Fitting a minibinder to an antitoxin domain

A binder for this site must cover hydrophobic and aromatic side chains on a largely helical surface while accommodating the amides, charges and backbone groups among them. The target is an antitoxin Xre/MbcA/ParS-like toxin-binding domain-containing protein from Gammaproteobacteria, and its partner is a 92-residue minibinder. All structures and binding effects here are computed, and none is measured.

Target sequence: MSDNQAWANYAGLFLDEFDDTKENRELIDYVGDKEIAAVIKYHFRATYKNWLTSKVDALDGKTPSECLKSERGRSQLKEILMRMH

Starting binder: SLIEKIKERAKKVQDLADEIVKKLGLELAFYAYIEEESPDYGYVKLGLYYKEDGKIKSIEKEEEIKSEEPFKLIMKLLDEMEKFLEERRANN

This is the structural model for those sequences.
Amino acid sequence: MSDNQAWANYAGLFLDEFDDTKENRELIDYVGDKEIAAVIKYHFRATYKNWLTSKVDALDGKTPSECLKSERGRSQLKEILMRMH
Amino acid sequence: SLIEKIKERAKKVQDLADEIVKKLGLELAFYAYIEEESPDYGYVKLGLYYKEDGKIKSIEKEEEIKSEEPFKLIMKLLDEMEKFLEERRANN
Repeated sequence: MSDNQAWANYAGLFLDEFDDTKENRELIDYVGDKEIAAVIKYHFRATYKNWLTSKVDALDGKTPSECLKSERGRSQLKEILMRMH
Repeated sequence: SLIEKIKERAKKVQDLADEIVKKLGLELAFYAYIEEESPDYGYVKLGLYYKEDGKIKSIEKEEEIKSEEPFKLIMKLLDEMEKFLEERRANN
């Protein structure tokens, strides 16, 4: 099964609310991916900056910012974002 | 095997979800995580995410597949998820 297709379908649910604002454009630039940015903003709202730099047990004690530096880390991040419900 | 049967049914649900999103543009997603430890032992997490009245809703289940009971629960949920998807397709 393709994790990329599942992620694409999932992230698409959140794009309507992810408005074209300066803050959201900066988040896209920081994350490097509009889909990840939209899902992060949905789950964390005003607290997303703190979350990005906090150690997360589900990421084996890594921060989301650390995970963004590699494809494996990005895959881990997508998985936890989908499971946060 | 129990795990292989779950994988086969989950693929059917995933293919249906992908078809519905691609052909009808419906806002939904199916997620399956299947970790096989042996043919009859593993871990499964399922999620079906969809919009209803502008809100994102979900149907989720996580089971350790170690016997027939959790296997049957997972298979029943996959059947229900397929039925849900077919009804959404039929109504659009």

Each round mutates the reference, meaning the best binder so far, which at first is the starting design.

Problem 1. Do glutamine 14 to isoleucine, valine 21 to isoleucine and isoleucine 56 to leucine tend to improve or spoil binding?

Solution. They are predicted to spoil it badly and are dropped. In the reference, Gln14 and Val21 of the first helix lie against target Asn9, Gln14 only lightly, while Ile56 on the third strand nestles against target Leu13, Phe14 and Tyr42. The variant has no reliable docked position, so the cause stays open.

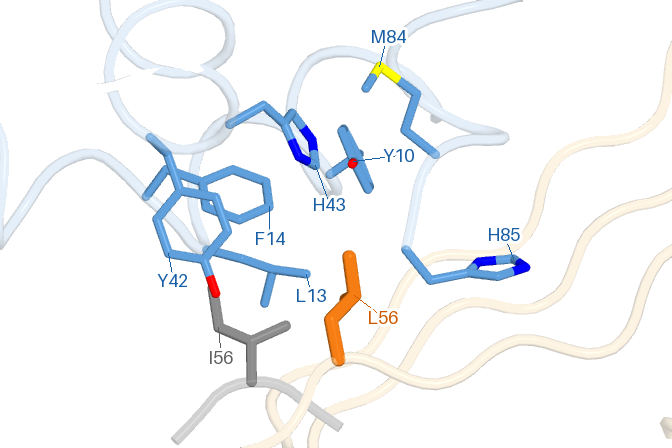
Isoleucine 56 to leucine near target Leu13, Phe14 and Tyr42, with the old side chain gray, the new one orange and target residues blue. Only one of the repeated predictions is pictured each time, with dashes for its possible hydrogen bonds; the text counts only contacts that most of the models share.

Problem 2. What consequence does proline 70 to valine have for binding?

Solution. Essentially none is predicted, and the reference stands. Neither side chain keeps in contact with the target from this position in the second helix.

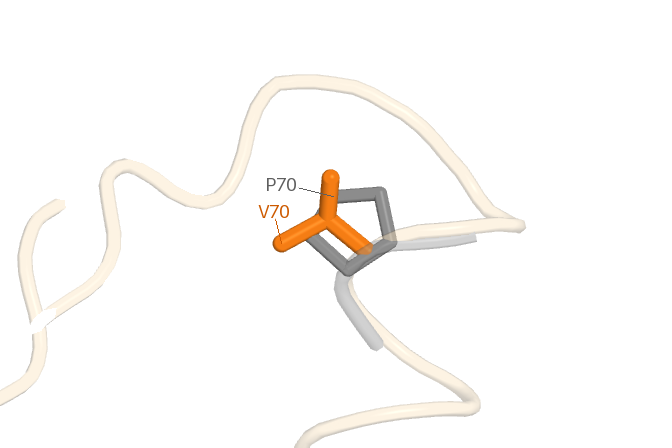
Proline 70 to valine, with no target residue near enough to draw.

Problem 3. Is binding better after tyrosine 49 to phenylalanine and lysine 51 to methionine, or not?

Solution. It is predicted to be far worse, so neither is kept. On the binder's second strand, Tyr49 hydrogen-bonds to the backbone of target Met82, while Lys51 bonds to the backbone of target Leu13 and forms a salt bridge with target Asp16. The replacements keep similar bulk without the polar tips, which may explain why no convincing complex emerges.

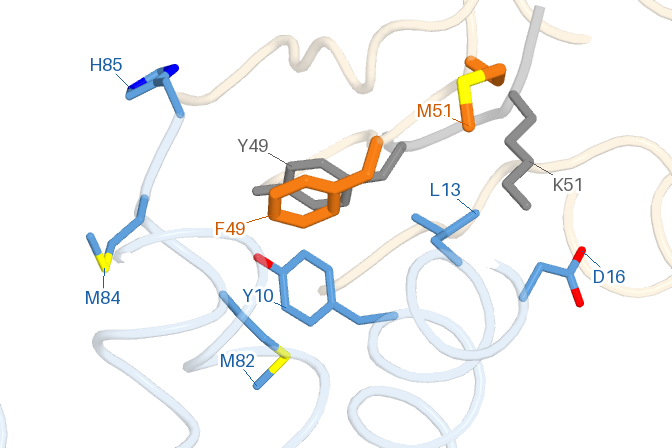
Tyrosine 49 to phenylalanine and lysine 51 to methionine, with target Tyr10, Leu13, Asp16 and Met82.

Problem 4. How do aspartate 18 to asparagine and lysine 45 to phenylalanine alter recognition of the target?

Solution. Predicted recognition improves greatly, and this becomes the reference. In the first helix, Asn18 preserves the hydrogen bond to target Asn9 and adds packing against target Gln5. On the second strand, Lys45 bonds to the backbone of target Arg83 but brings two positive charges together. Phe45 instead lies against target Arg83 and His85, while binder Tyr49 leaves that histidine. Trading repulsion for aromatic packing plausibly helps, though neither mutation is tested alone.

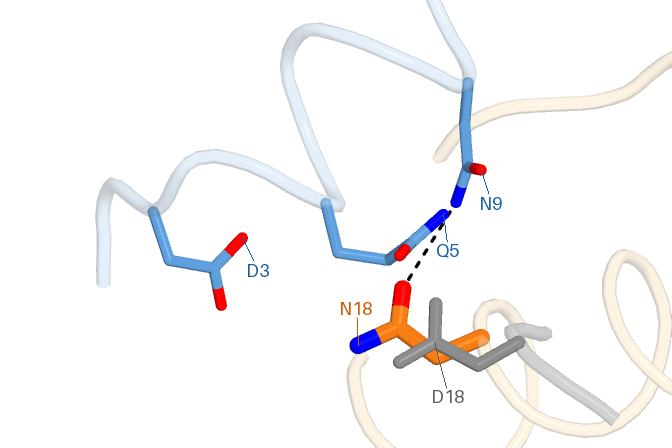
Aspartate 18 to asparagine, with target Asp3, Gln5 and Asn9.

Problem 5. Do alanine 10 to proline, isoleucine 34 to leucine and tyrosine 50 to leucine help or harm binding?

Solution. They harm predicted binding severely and are discarded. Binder Ala10 and Ile34 have no lasting target contact, and Tyr50 only grazes target Leu13, so lost contacts hardly explain why the variant cannot be placed reliably. Proline lacks a backbone amide hydrogen and may disrupt the first helix.

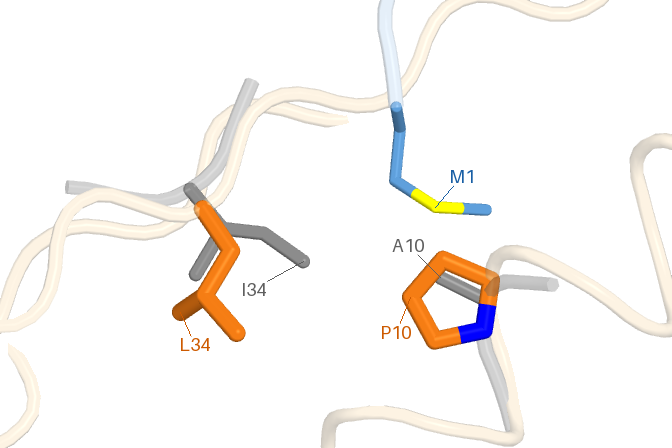
Isoleucine 34 to leucine and alanine 10 to proline, laid onto the reference's pose, with target Met1.

Problem 6. What happens to binding with valine 21 to serine and lysine 51 to asparagine?

Solution. Modelled binding becomes much weaker, and the reference stays. Binder Ser21 exchanges packing on target Asn9 for a hydrogen bond. The shorter Asn51 merely brushes target Leu13, giving up the backbone bond and the salt bridge to target Asp16, and binder Ile56 loses target Tyr42. The new hydrogen bond apparently cannot repay these losses.

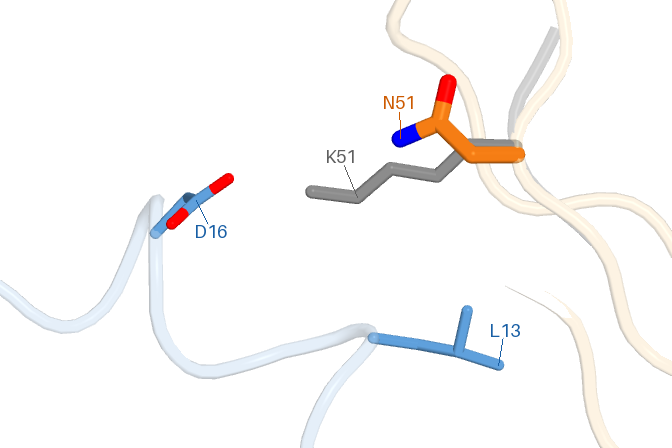
Lysine 51 to asparagine, with target Leu13 and Asp16.

Problem 7. Is binding better after tyrosine 33 to phenylalanine, or not?

Solution. It is predicted to be about the same, so tyrosine stays. Either ring rests against target Arg83 from the first strand, suggesting that the hydroxyl matters little in this setting.

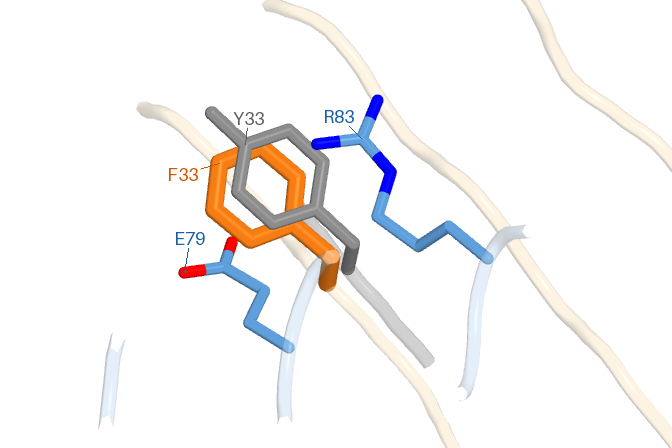
Tyrosine 33 to phenylalanine, with target Glu79 and Arg83.

Problem 8. How do lysine 11 to glutamate and glutamate 27 to lysine affect recognition?

Solution. Computed recognition is about unchanged, and neither is retained. Binder position 11 makes no steady target contact. On the first strand, Lys27 removes a negative charge near target Asp16 and bonds to the backbone of target Gly12, but binder Lys51 loses its bond to target Leu13. Gains and losses may cancel.

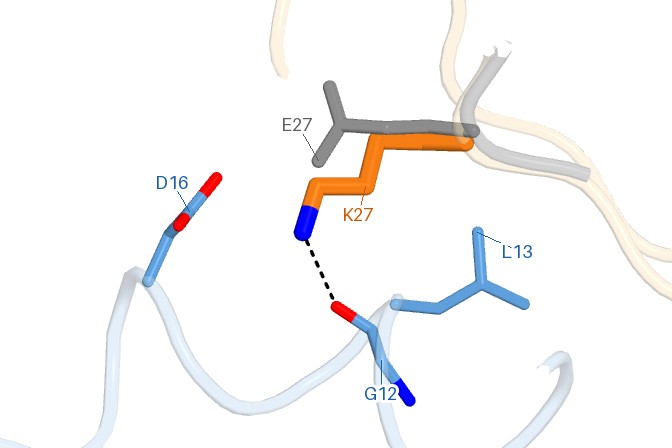
Glutamate 27 to lysine, with target Gly12, Leu13 and Asp16.

Problem 9. Does glutamate 60 to serine tend to improve or spoil binding?

Solution. It improves predicted binding and joins the reference. On the third strand, Glu60 packs against and hydrogen-bonds to target His85, which Ser60 scarcely reaches. The contacts do not explain the gain. One possibility is that holding a carboxylate here, partly stripped of water, costs more than its bond returns.

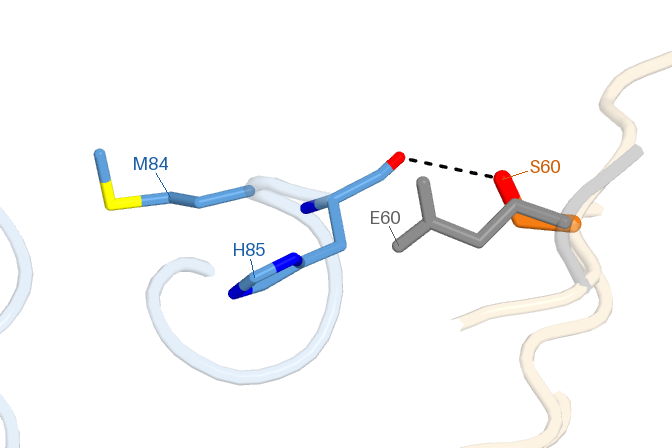
Glutamate 60 to serine, with target Met84 and His85.

Problem 10. What follows for binding from glutamine 14 to tryptophan, phenylalanine 45 to isoleucine and isoleucine 56 to phenylalanine?

Solution. Binding is expected to be far weaker, and the reference holds. Binder Trp14 extends its reach from target Met1 to Ser2, Gln5 and Ala6. Binder Phe56 adds target Tyr10 and His85, and Ile45 still meets target Arg83. Broader contact does not account for a loss, but the large rings may fit awkwardly, or isoleucine may cover the arginine less well than a flat ring does.

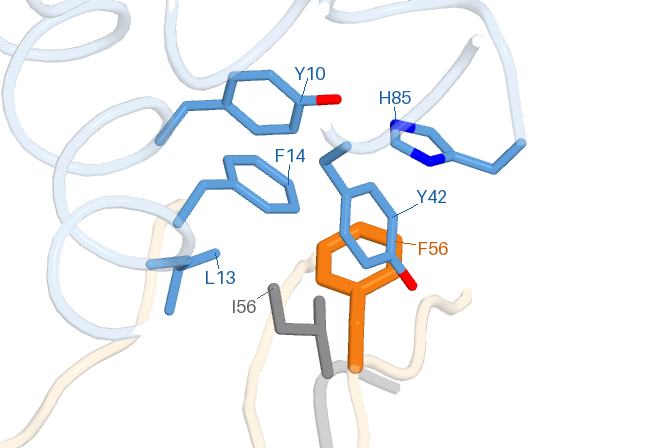
Isoleucine 56 to phenylalanine, with target Tyr10, Leu13, Phe14, Tyr42 and His85.

Problem 11. Is binding better after tyrosine 33 to phenylalanine, tyrosine 49 to threonine and serine 58 to threonine, or not?

Solution. Better, yes, by prediction, and all three enter the reference. Binder Phe33 now touches target Met1, Glu79 and Met82 as well as Arg83. Binder Thr49 keeps target Tyr10 and gains Leu13 but surrenders the bond to the target's Met82 backbone. Binder Tyr31 takes over that bond, leaving target Arg83 for Tyr10. On the third strand, Thr58 packs against target His85, which serine only skims, and binder Glu62 gains a salt bridge to target Arg83.

A smaller residue at position 49 may let its neighbours settle differently. Since Phe33 alone is neutral in round 7, the credit goes to the combination.

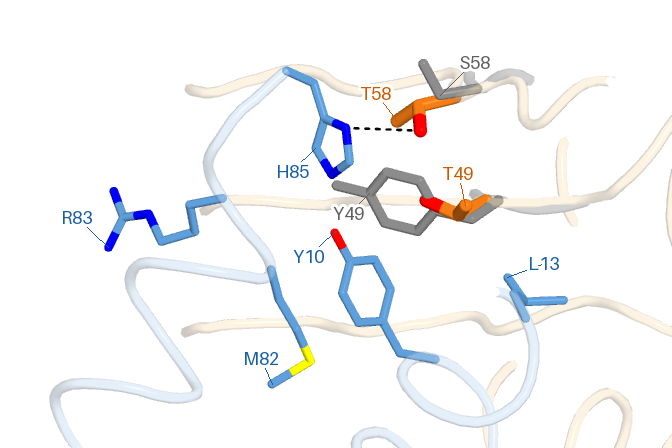
Tyrosine 49 to threonine and serine 58 to threonine, with target Tyr10, Leu13, Met82 and His85.

Problem 12. Do lysine 51 to methionine and isoleucine 56 to tyrosine strengthen or weaken binding?

Solution. They weaken predicted binding sharply and are set aside, with no dependable bound arrangement to inspect. Methionine cannot reproduce the lysine's polar links to target Leu13 and Asp16, and tyrosine may crowd the patch around target Phe14.

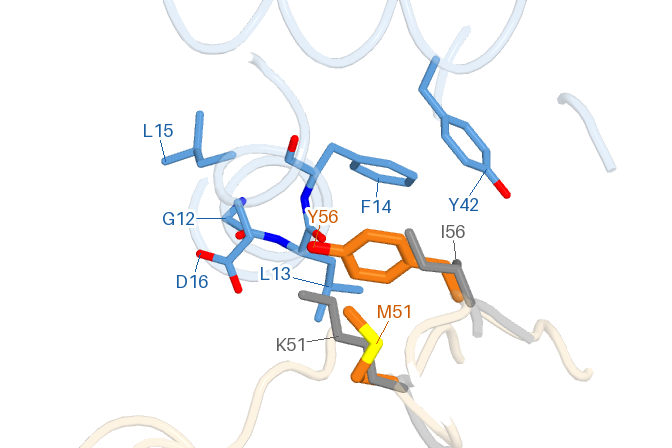
Isoleucine 56 to tyrosine and lysine 51 to methionine, laid onto the reference's pose, with target Leu13, Phe14, Asp16 and Tyr42.

Problem 13. How do asparagine 18 to tyrosine, alanine 29 to leucine and lysine 51 to asparagine change recognition?

Solution. Modelled recognition worsens greatly, leaving the reference in place. Binder Asn18 bonds to target Asn9, and little Ala29 on the first strand sits against target Asn9 and Tyr10. Larger residues may not fit there, and Asn51 cannot form the salt bridge. The variant's placement is too uncertain to separate these explanations.

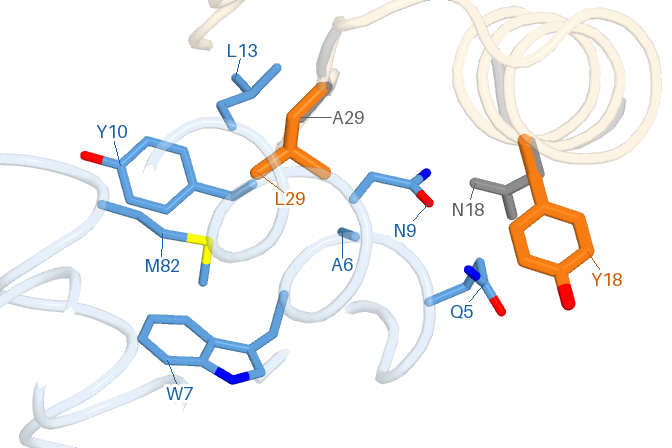
Alanine 29 to leucine and asparagine 18 to tyrosine, laid onto the reference's pose, with target Gln5, Asn9 and Tyr10.

Problem 14. What consequence do alanine 17 to valine and phenylalanine 33 to tyrosine have for binding?

Solution. Predicted binding becomes weaker, so neither is kept. In the first helix, Val17 gains only a glancing contact with target Asn9. Binder Tyr33 retains just target Arg83, binder Tyr31 trades target Tyr10 and the Met82 bond for Glu79 and Arg83, and binder Glu62 loses its salt bridge. Much of round 11's rearrangement is undone, perhaps because the hydroxyl no longer fits, although Val17 may contribute.

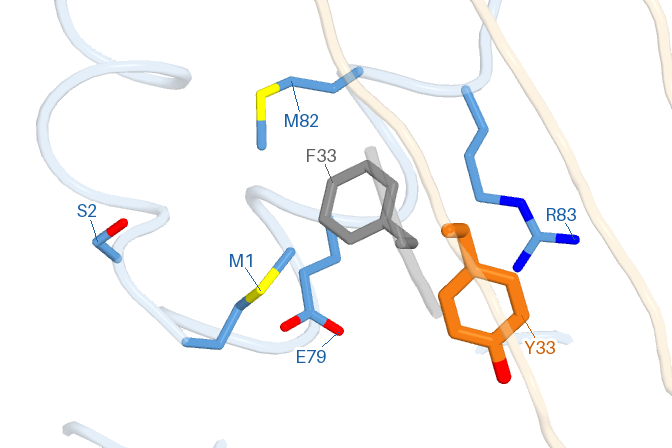
Phenylalanine 33 to tyrosine, with target Met1, Glu79, Met82 and Arg83.

Problem 15. Is binding better after glutamine 14 to arginine, leucine 28 to asparagine and isoleucine 56 to methionine, or not?

Solution. It is computed to be far worse, and the reference remains. The binder shifts, with position 14 losing target Asp3 and Asn18 losing target Gln5. Position 28 on the first strand stays marginal, and Met56 meets the same target residues as isoleucine. Any of the mutations could drive the shift.

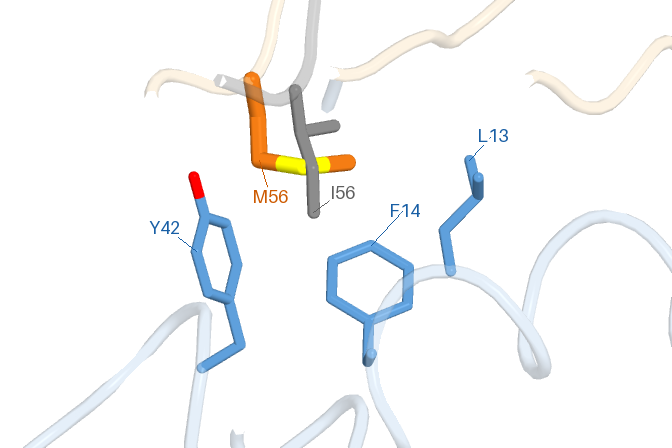
Isoleucine 56 to methionine, with target Leu13, Phe14 and Tyr42.

Problem 16. How does glutamate 27 to methionine alter recognition?

Solution. Predicted recognition hardly changes, and glutamate stays. Binder Met27 removes the like charge near target Asp16 and leans on target Leu13, while binder Lys51 loses its packing there. Binder Asn18 gains a bond to target Asp3. As in round 8, relieving this apparent repulsion brings no net benefit.

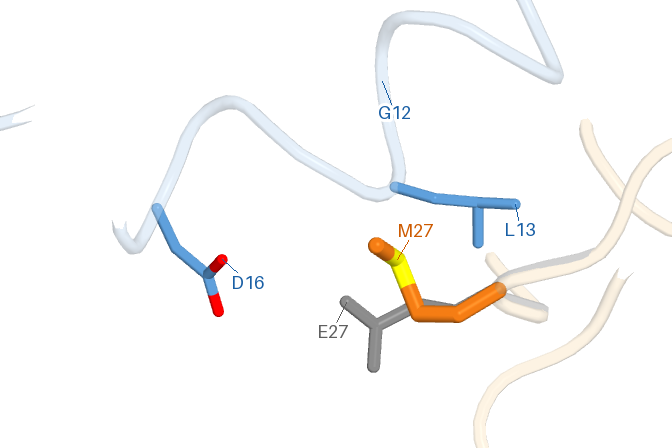
Glutamate 27 to methionine, with target Gly12, Leu13 and Asp16.

The best design overall comes from round 11 and carries Asn18, Phe33, Phe45, Thr49, Thr58 and Ser60. It is predicted to bind far better than the start, with a confidently modelled interface.

Final binder: SLIEKIKERAKKVQDLANEIVKKLGLELAFYAFIEEESPDYGYVFLGLTYKEDGKIKTISKEEEIKSEEPFKLIMKLLDEMEKFLEERRANN

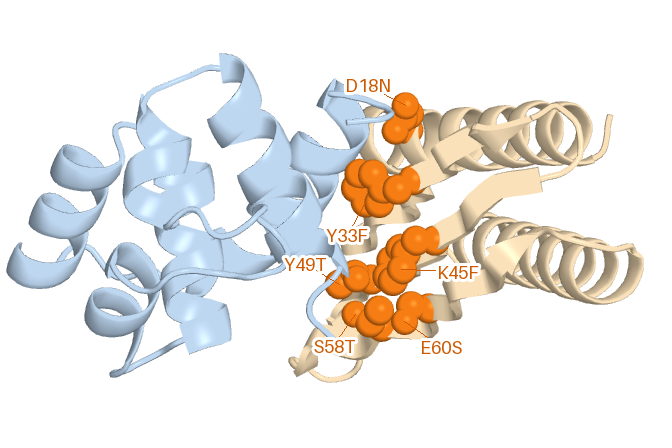
The whole final complex, with the target pale blue, the binder pale orange and side chains that differ from the start as orange spheres.

The predictions favor a binder with lysine at 51, reaching target Asp16 and the Leu13 backbone, and isoleucine at 56, against target Leu13, Phe14 and Tyr42. Every variant replacing either fares far worse, though always with other mutations present. Around target Asn9 and Tyr10, they favor compact Val21, Ala29 and Thr49, with Asn18 supplying a hydrogen bond.

Near target Met82, Arg83 and His85, the favored binder offers Tyr31 for a backbone hydrogen bond, nonpolar rings at 33 and 45, Glu62 for a salt bridge, and small Thr58 and Ser60. Position 27 appears tolerant. The predictions argue against glutamate at 60 and, less directly because the mutations come in groups, against positive charge at 45, extra bulk at 18, 29 or 56, and proline within the first helix.